User: What surface does the binder cover on this target, an RloB domain-containing protein from the Patescibacteria group?

Target: MKQRSINPRIYIYCNGEIAEPTYFKEFKDHLRSRTITISYNRFKGDSPWNLIKKVVAEKNALTSRSRFVDEDGDQCWCVFDVDEYWNQNPTKLKAALKLAKDNNVYLAWSNECFELWYLLHFQNLQTEIPRNHYHTKLKTHFRHLGSKAYAKNCSVFGQILEKQPVAIKNARQIYQANKVEKNPSTTVFKLVEEINKYFG

Starting binder: ESAARRRNRRRVEQAAENMKSMSSSEMFDYFMRLMAEIDADAAGSSGSSSSDLEELEDEAVEIFMNAMKENGSNAWEVFDQLLDEQ

Here is the predicted structure of the unmutated complex.
């Protein structure tokens, strides 16, 4: 069976309300996909534990309505920032990862935040930096691209698409399996690779 | 307090005693089941708030961490091992 005639459904659930859903919606629109769904309204602002519980419940509801079929390769992804949650309750964060694994819900986390994914399009990052430095560095990089200003609500996807292979390489170099506590690190590149695999 | 909250409080209070004789793997399985039971009862109760649920979950986490420490086990290493299993 040709992959392009039956593409999997990919459900993306965002904890962030601005950057993450905007980025993935632009990605979906670029690919003209009708089977990628981005949701954030009921999921924004949640801790990772609460986000993953809600996504598991949503996946079960989709399955009962035949809108999610594992055998078709359908996937659920949670997008969240690790932020302060490792320092505040590391055991509950690890439990959230286990809950996701046991329910075949995939995780696109970023430590410390989603802007790491943007930054890795322009440069490598091996050591932790303060969260507010991400915005400063991104403003500089986007100015060099000819953009007037970087802001969280700006259209980013198209401006950095050509650098996506470099971002994947950089993200993979700092990634360690299940080490959500590693800062900097991100698994967003795994979601990007899955999208490109089926729709790219 | 709701009946669901009283049941969950009793579950949490008993958890420390129940874990005393468990291996680290048994403690982990027990902990994950306890968390699921707390969430299931709260979902079925009209009297529970989200802050009450989080308080019980955080108490369960604390009890689990103390039991692992008393057993001489590193909880995060056990989680990492179990996350790596197929």
């Amino acid at each position: 069976m040709k992959q392009r005639s039956i593409n999997p459904r990919i459900y993306i659930y965002c904890n962030g309300e601005i950057a993450e859903p905007t980025y993935f919606k632009e990605f979906k629109d670029h690919l003209r996909s009708r089977t990628i769904t981005i949701s954030y309204n009921r999921f924004k602002g949640d801790s990772p534990w609460n986000l993953i519980k809600k996504v598991v419940a949503e996946k079960n509801a989709l399955t009962s309505r035949s809108r999610f079929v594992d055998e078709d390769g359908d996937q659920c992804w949670c997008v969240f920032d690790v932020d302060e949650y490792w320092n505040q309750n590391p055991t509950k964060l690890k439990a959230a990862l286990k809950l996701a694994k046991d329910n075949n819900v995939y995780l696109a986390w970023s430590n410390e935040c989603f802007e790491l994914w943007y930054l890795l399009h322009f440069q490598n990052l091996q050591t932790e930096i303060p969260r507010n430095h991400y915005h400063t560095k991104l403003k500089t990089h986007f100015r060099h691209l000819g953009s007037k200003a970087y802001a969280k609500n700006c259209s980013v996807f198209g401006q950095i698409l050509e650098k996506q292979p470099v971002a994947i390489k950089n993200a993979r170099q700092i990634y360690q399996a299940n080490k959500v506590e590693k800062n900097p690190s991100t698994t967003v590149f795994k979601l990007v690779e899955e999208i490109n695999k089926y729709f790219g | 307090e709701s009946a669901a909250r009283r049941r969950n409080r009793r579950r949490v209070e008993q958890a420390a005693e129940n874990m005393k004789s468990m291996s680290s793997s048994e403690m982990f399985d027990y902990f994950m089941r306890l968390m699921a039971e707390i969430d299931a009862d709260a979902a079925g109760s009209s009297g529970s708030s989200s802050s009450d649920l989080e308080e019980l979950e955080d108490e369960a986490v604390e009890i689990f961490m103390n039991a692992m420490k008393e057993n001489g086990s590193n909880a995060w290493e056990v989680f990492d091992q179990l996350l790596d299993e197929q």

Reply: It covers a mostly helical, lysine-rich patch that includes target W49, K53, W86 and much of the stretch from N89 to K101, with loop residues N178 and K179 alongside. Binder helices 2, 3 and 4 face it. All structures and outcomes here are computed predictions, not measurements.

User: The first step mutates the binder with M32A/D80N/L83F. What happens?

Reply: M32 rests on target A95 and K98, D80 pairs with target K94 and K179, and L83 lies against target L97, K98, K101 and N178. The mutant scores far below the start. No reliable pose emerges, so contacts cannot explain why.

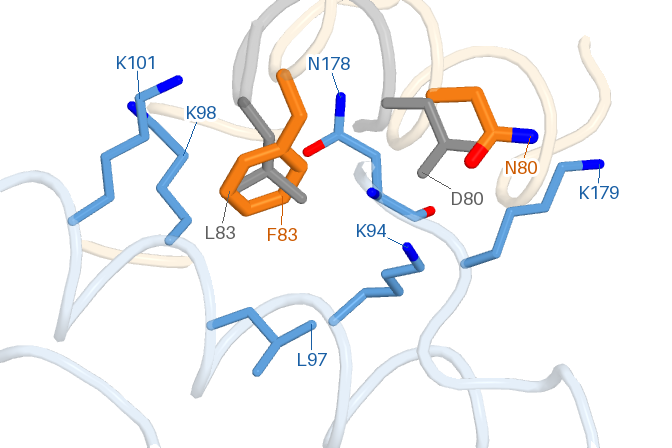
L83F and D80N near target K94, K98 and K179, with old side chains gray, new ones orange and target residues blue. Each close-up shows one of several predicted models, with close polar atoms joined by dashes; the discussion ignores those that don't recur across predictions.

User: And E57D/W76Q?

Reply: E57 hydrogen-bonds to target W49 and pairs with K53 and K92; W76 covers target W86 and P90 and hydrogen-bonds to T91. This ranks far worse. D57 keeps the charge but seems too short for its partners, while Q76 loses target W86. Either could be responsible.

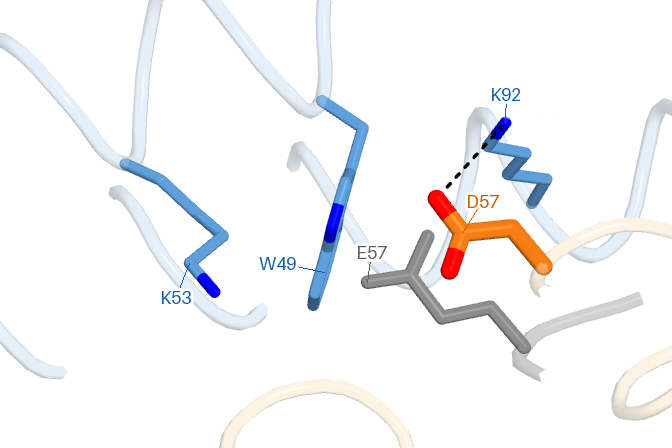
E57D with target W49, K53 and K92.

User: What about L53A/D80S?

Reply: L53 only grazes target K53, while D80 holds its salt bridges. The result is a far poorer predicted binder. A53 loses contact and S80 merely brushes target K94, so lost charge pairing is a plausible cause.

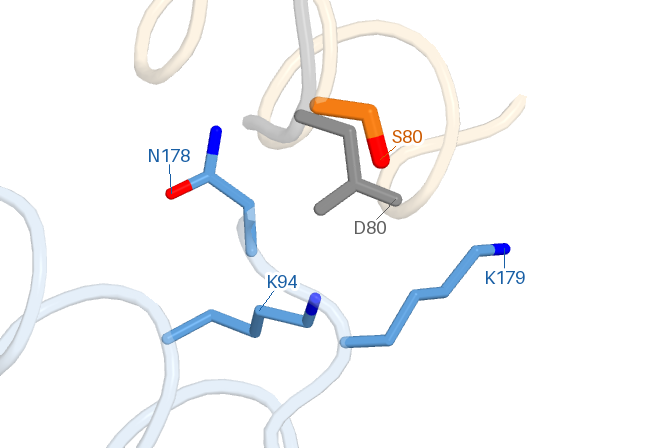
D80S with target K94, N178 and K179.

User: S25L/F79H?

Reply: S25 has no stable contact; F79, in helix 4, sits on target K94, A95 and K98. The pair scores below the incumbent, still the starting design. L25 stays unengaged. H79 hydrogen-bonds to target K94's backbone but leaves A95 and K98, probably sacrificing nonpolar packing.

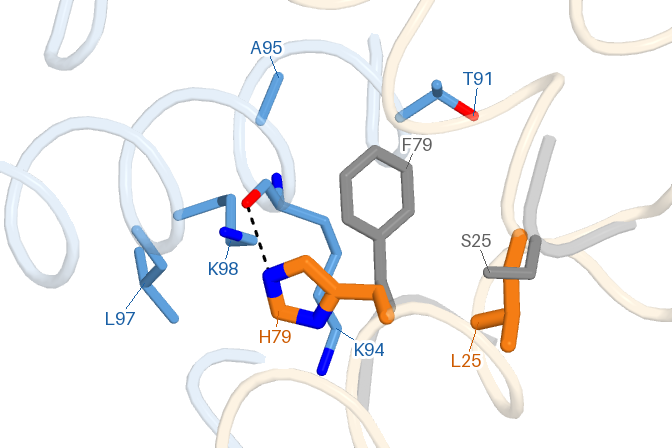
F79H and S25L, with target K94, A95 and K98.

User: How does F31Y/W76M fare?

Reply: F31 touches target A95, and W76 lies over target W86 and P90. It ranks far worse. Y31 adds target T91, and M76 keeps the packing without the T91 hydrogen bond. These modest shifts do not explain the drop.

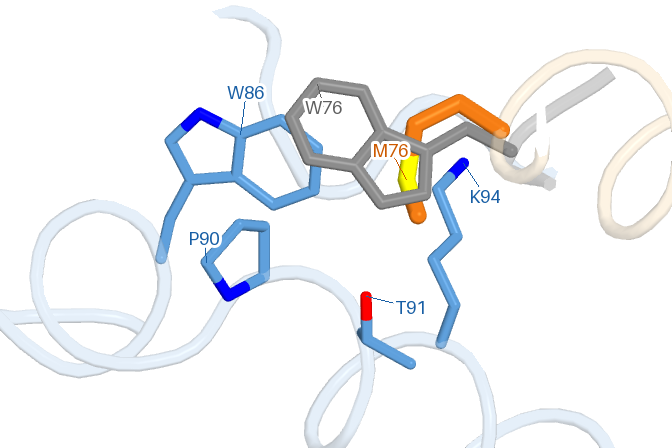
W76M with target W86, P90 and T91.

User: Next is S50E/M65D.

Reply: Both are in helix 3, where S50 makes no lasting contact and M65 leans on target T91. This is a better predicted binder and becomes the incumbent. E50 pairs with target K54, despite nearby target D46. D65 hydrogen-bonds to target T91, while binder W76 stops doing so. Either new interaction may help.

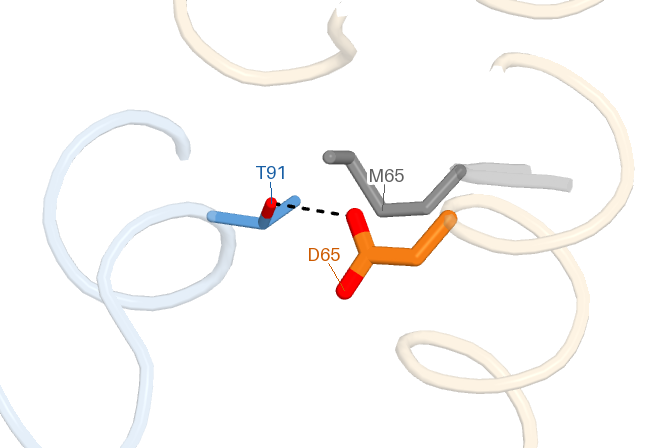
M65D with target T91.

User: E54D, on that new incumbent?

Reply: E54 now only skims target N50 and K92. The ranking hardly moves, so E54 stays. D54 hydrogen-bonds to target N50, apparently adding little.

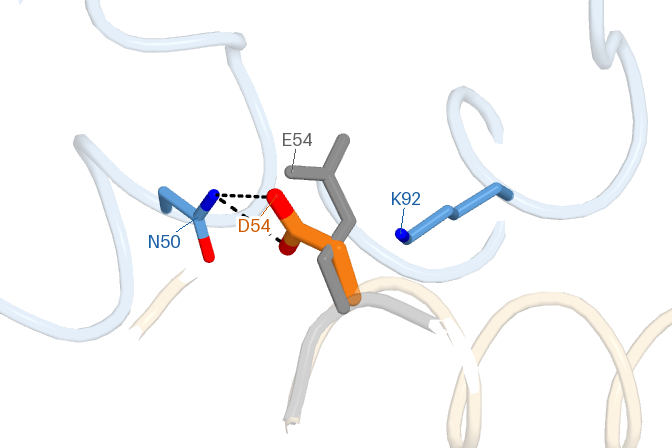
E54D with target N50 and K92.

User: What does W76L do?

Reply: W76 now contacts target W86, P90 and K94. The mutant scores above the incumbent and replaces it. L76 fits against target W86, P90 and T91. With binder D65 bonding to that threonine, a compact hydrophobe may suffice. Methionine reached the same residues, but alongside F31Y and without D65, so the comparison is inexact.

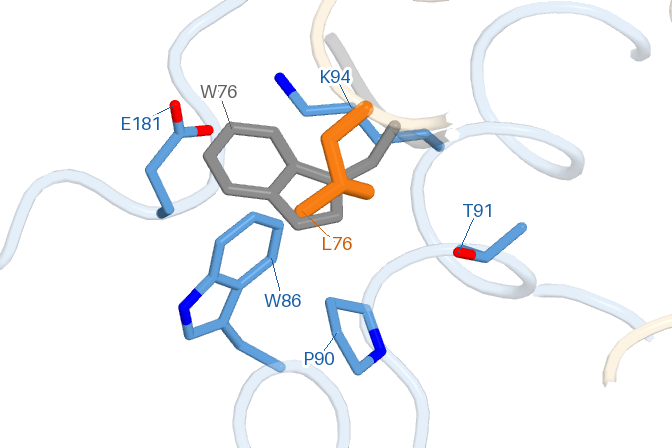
W76L with target W86, P90, T91 and K94.

User: M19Y?

Reply: M19, in helix 1, makes no steady contact with the target. The design ranks about level and is not kept. Y19 makes none either, which probably explains it.

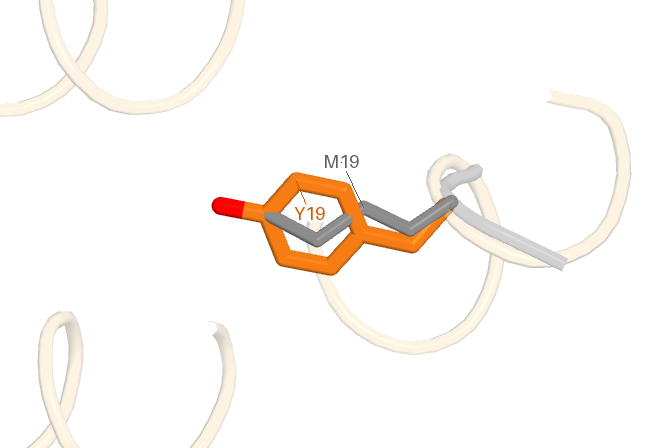
M19Y, with no target residue close enough to draw.

User: How about E50K/D58N?

Reply: E50 now just grazes target K54, and D58 pairs with target K92. Predicted binding is essentially unchanged, and the incumbent stays. K50 pairs with target D46, and N58 hydrogen-bonds to target N89 and K92. Neither acid looks essential, though opposing effects could cancel.

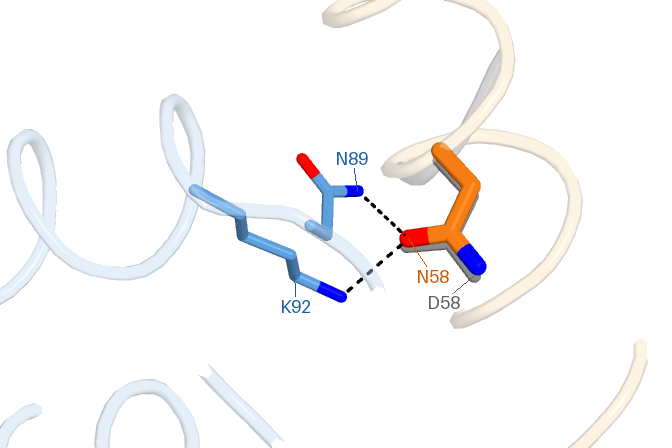
D58N with target N89 and K92.

User: And E85R?

Reply: E85 hydrogen-bonds through its backbone to target K101. The mutant ties with the incumbent, which remains. R85 keeps that bond, which needs no particular side chain.

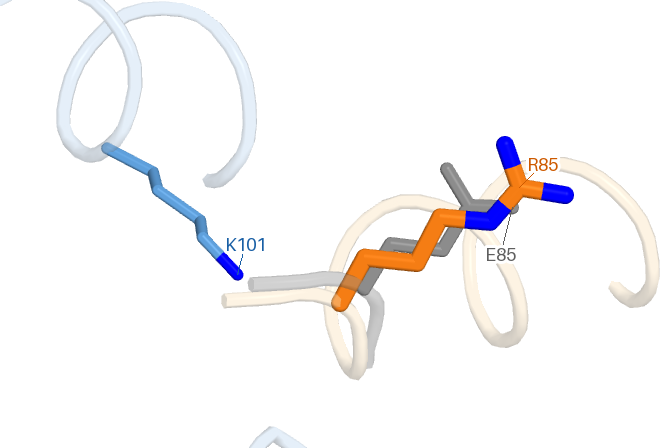
E85R with target K101.

User: E54L/L83R?

Reply: E54 lightly touches target K92; L83 nestles against target L97, K98 and N178. This ranks worse. L54 remains marginal. R83 hydrogen-bonds to target N178 but abandons L97 and K98 and brings positive charge near K94, making it the likelier cause.

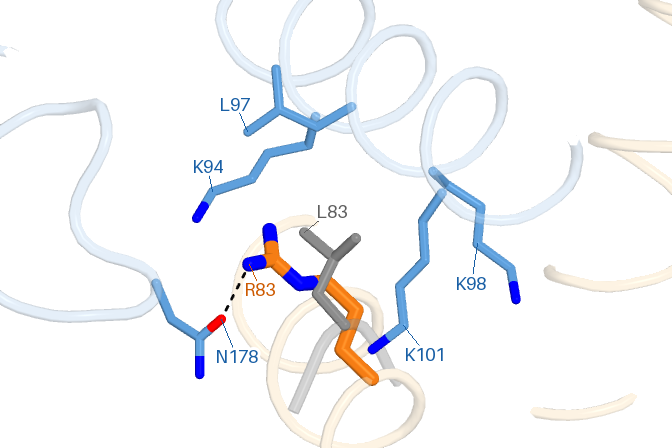
L83R with target K94, L97, K98 and N178.

User: What of F28E/A75L/D80W?

Reply: F28 rests on target K98, A75 brushes target T91, and D80 pairs with target K94 and K179. Together they give a poorer predicted binder. E28 loses contact, L75 grazes target K94, and W80 scarcely reaches target N178. Lost packing and lost salt bridges could both contribute.

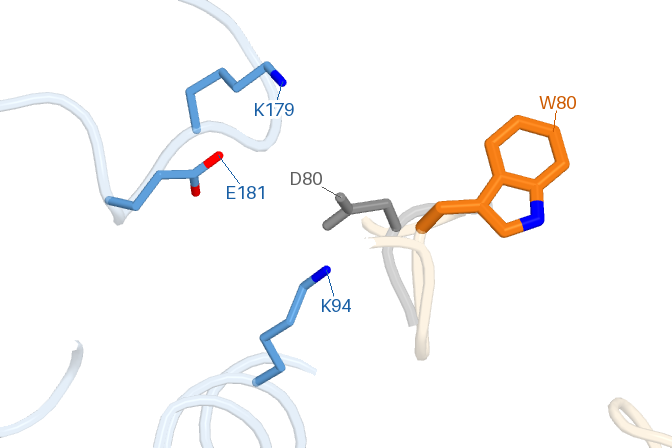
D80W with target K94, K179 and E181.

User: Then E70A/L82E/Q86N?

Reply: Binder E70 and Q86 have no stable contacts, and L82 skims target K98 and K101. The trio ranks better and is carried forward. A70 stays free, E82 skims the same lysines, N86 brushes target K101, and binder F79 gains target T91. An acid near lysines may help, but these small changes leave the cause uncertain.

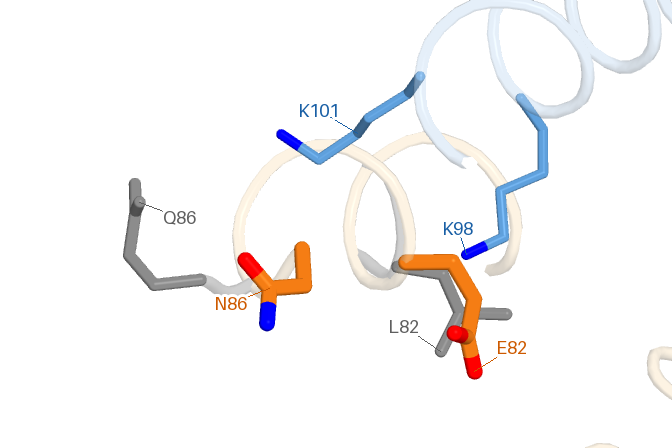
L82E and Q86N with target K98 and K101.

User: D58P?

Reply: D58 pairs with target K92 from within helix 3. The mutant scores far below the incumbent. P58 loses that contact. Since asparagine was tolerated alongside E50K, helix distortion or the loss of all polar contact is likelier than charge loss alone.

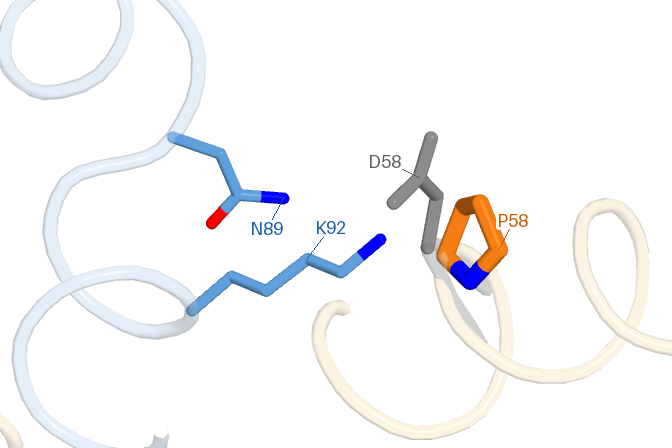
D58P with target N89 and K92.

User: M35W/D65Y/L83E?

Reply: M35 lies on target W49, D65 bonds to target T91, and L83 packs against target L97, K98 and N178. It is a far poorer predicted binder. W35 spreads across target W49, K53, K92 and beyond, but Y65 loses the hydrogen bond and E83 retains only target N178. Those losses may outweigh the added contact.

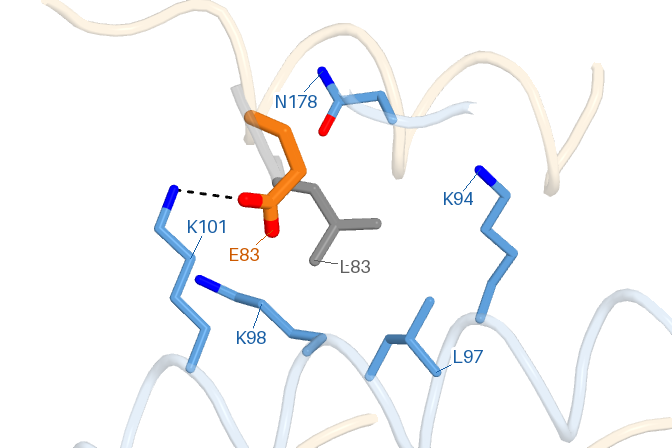
L83E with target L97, K98 and N178.

User: And M35E?

Reply: M35, in helix 2, packs against target W49. The change ranks worse. E35 still touches that ring, but a carboxylate presumably suits an aromatic surface less than methionine does.

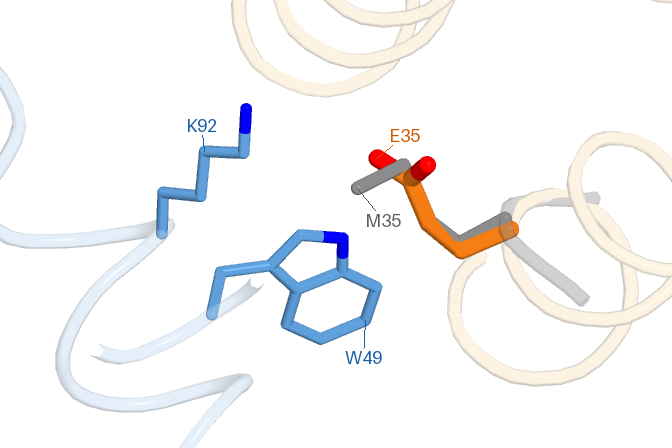
M35E with target W49 and K92.

User: L76N/E82D/L83Y?

Reply: L76 covers target W86, P90 and T91, E82 skims target K98 and K101, and L83 sits by target L97 and K98. This scores far below the incumbent. N76 hardly engages, D82 forms a backbone hydrogen bond with target N178, and Y83 bonds to the backbone of target L97 and K98. The new bonds may not repay the packing lost at 76.

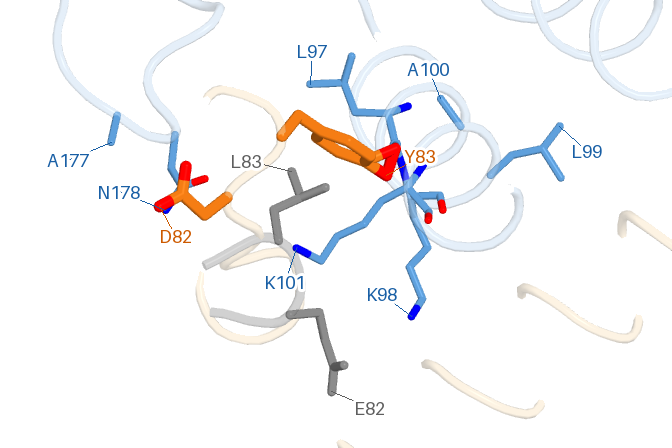
L83Y and E82D near target L97, K98 and N178, with the old binder laid onto the new pose.

User: Which design is best overall?

Reply: The one carrying S50E/M65D/E70A/W76L/L82E/Q86N. It ranks far better than the start, with a confidently predicted interface.

Its sequence: ESAARRRNRRRVEQAAENMKSMSSSEMFDYFMRLMAEIDADAAGSSGSSESDLEELEDEAVEIFDNAMKANGSNALEVFDQELDEN

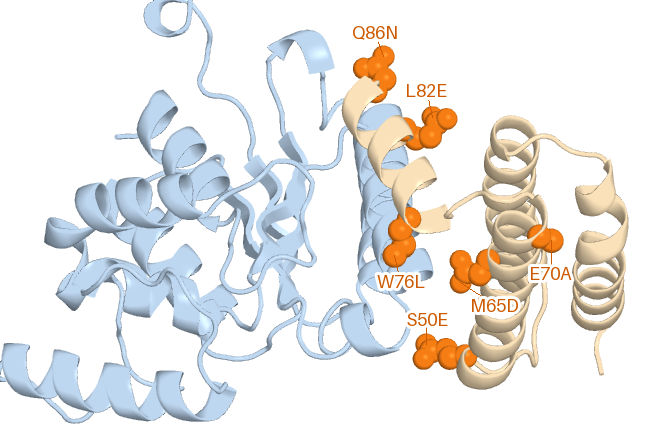
The final complex, target pale blue and binder pale orange, with side chains that differ from the start as orange spheres.

User: So what does this target want from a binder?

Reply: The predictions favor nonpolar packing bordered by acids. Binder M35 covers target W49, L76 covers target W86 and P90, and F79 and L83 lie along the target helix from K94 to K98, using the lysines' hydrocarbon stems. Around them, binder E57 reaches target K53 and K92, D80 meets target K94 and K179, and D65 hydrogen-bonds to target T91.

They disfavor proline at binder 58 and glutamate at 35. Designs that shorten E57, remove the acid at 80, replace L83, or put polar residues at 76 or 79 also rank worse, though always with other mutations present. Binder positions 19, 54 and 85 tolerate the single changes tried. Extra contacts are not enough: the predictions favor side chains whose reach and chemistry match the surface.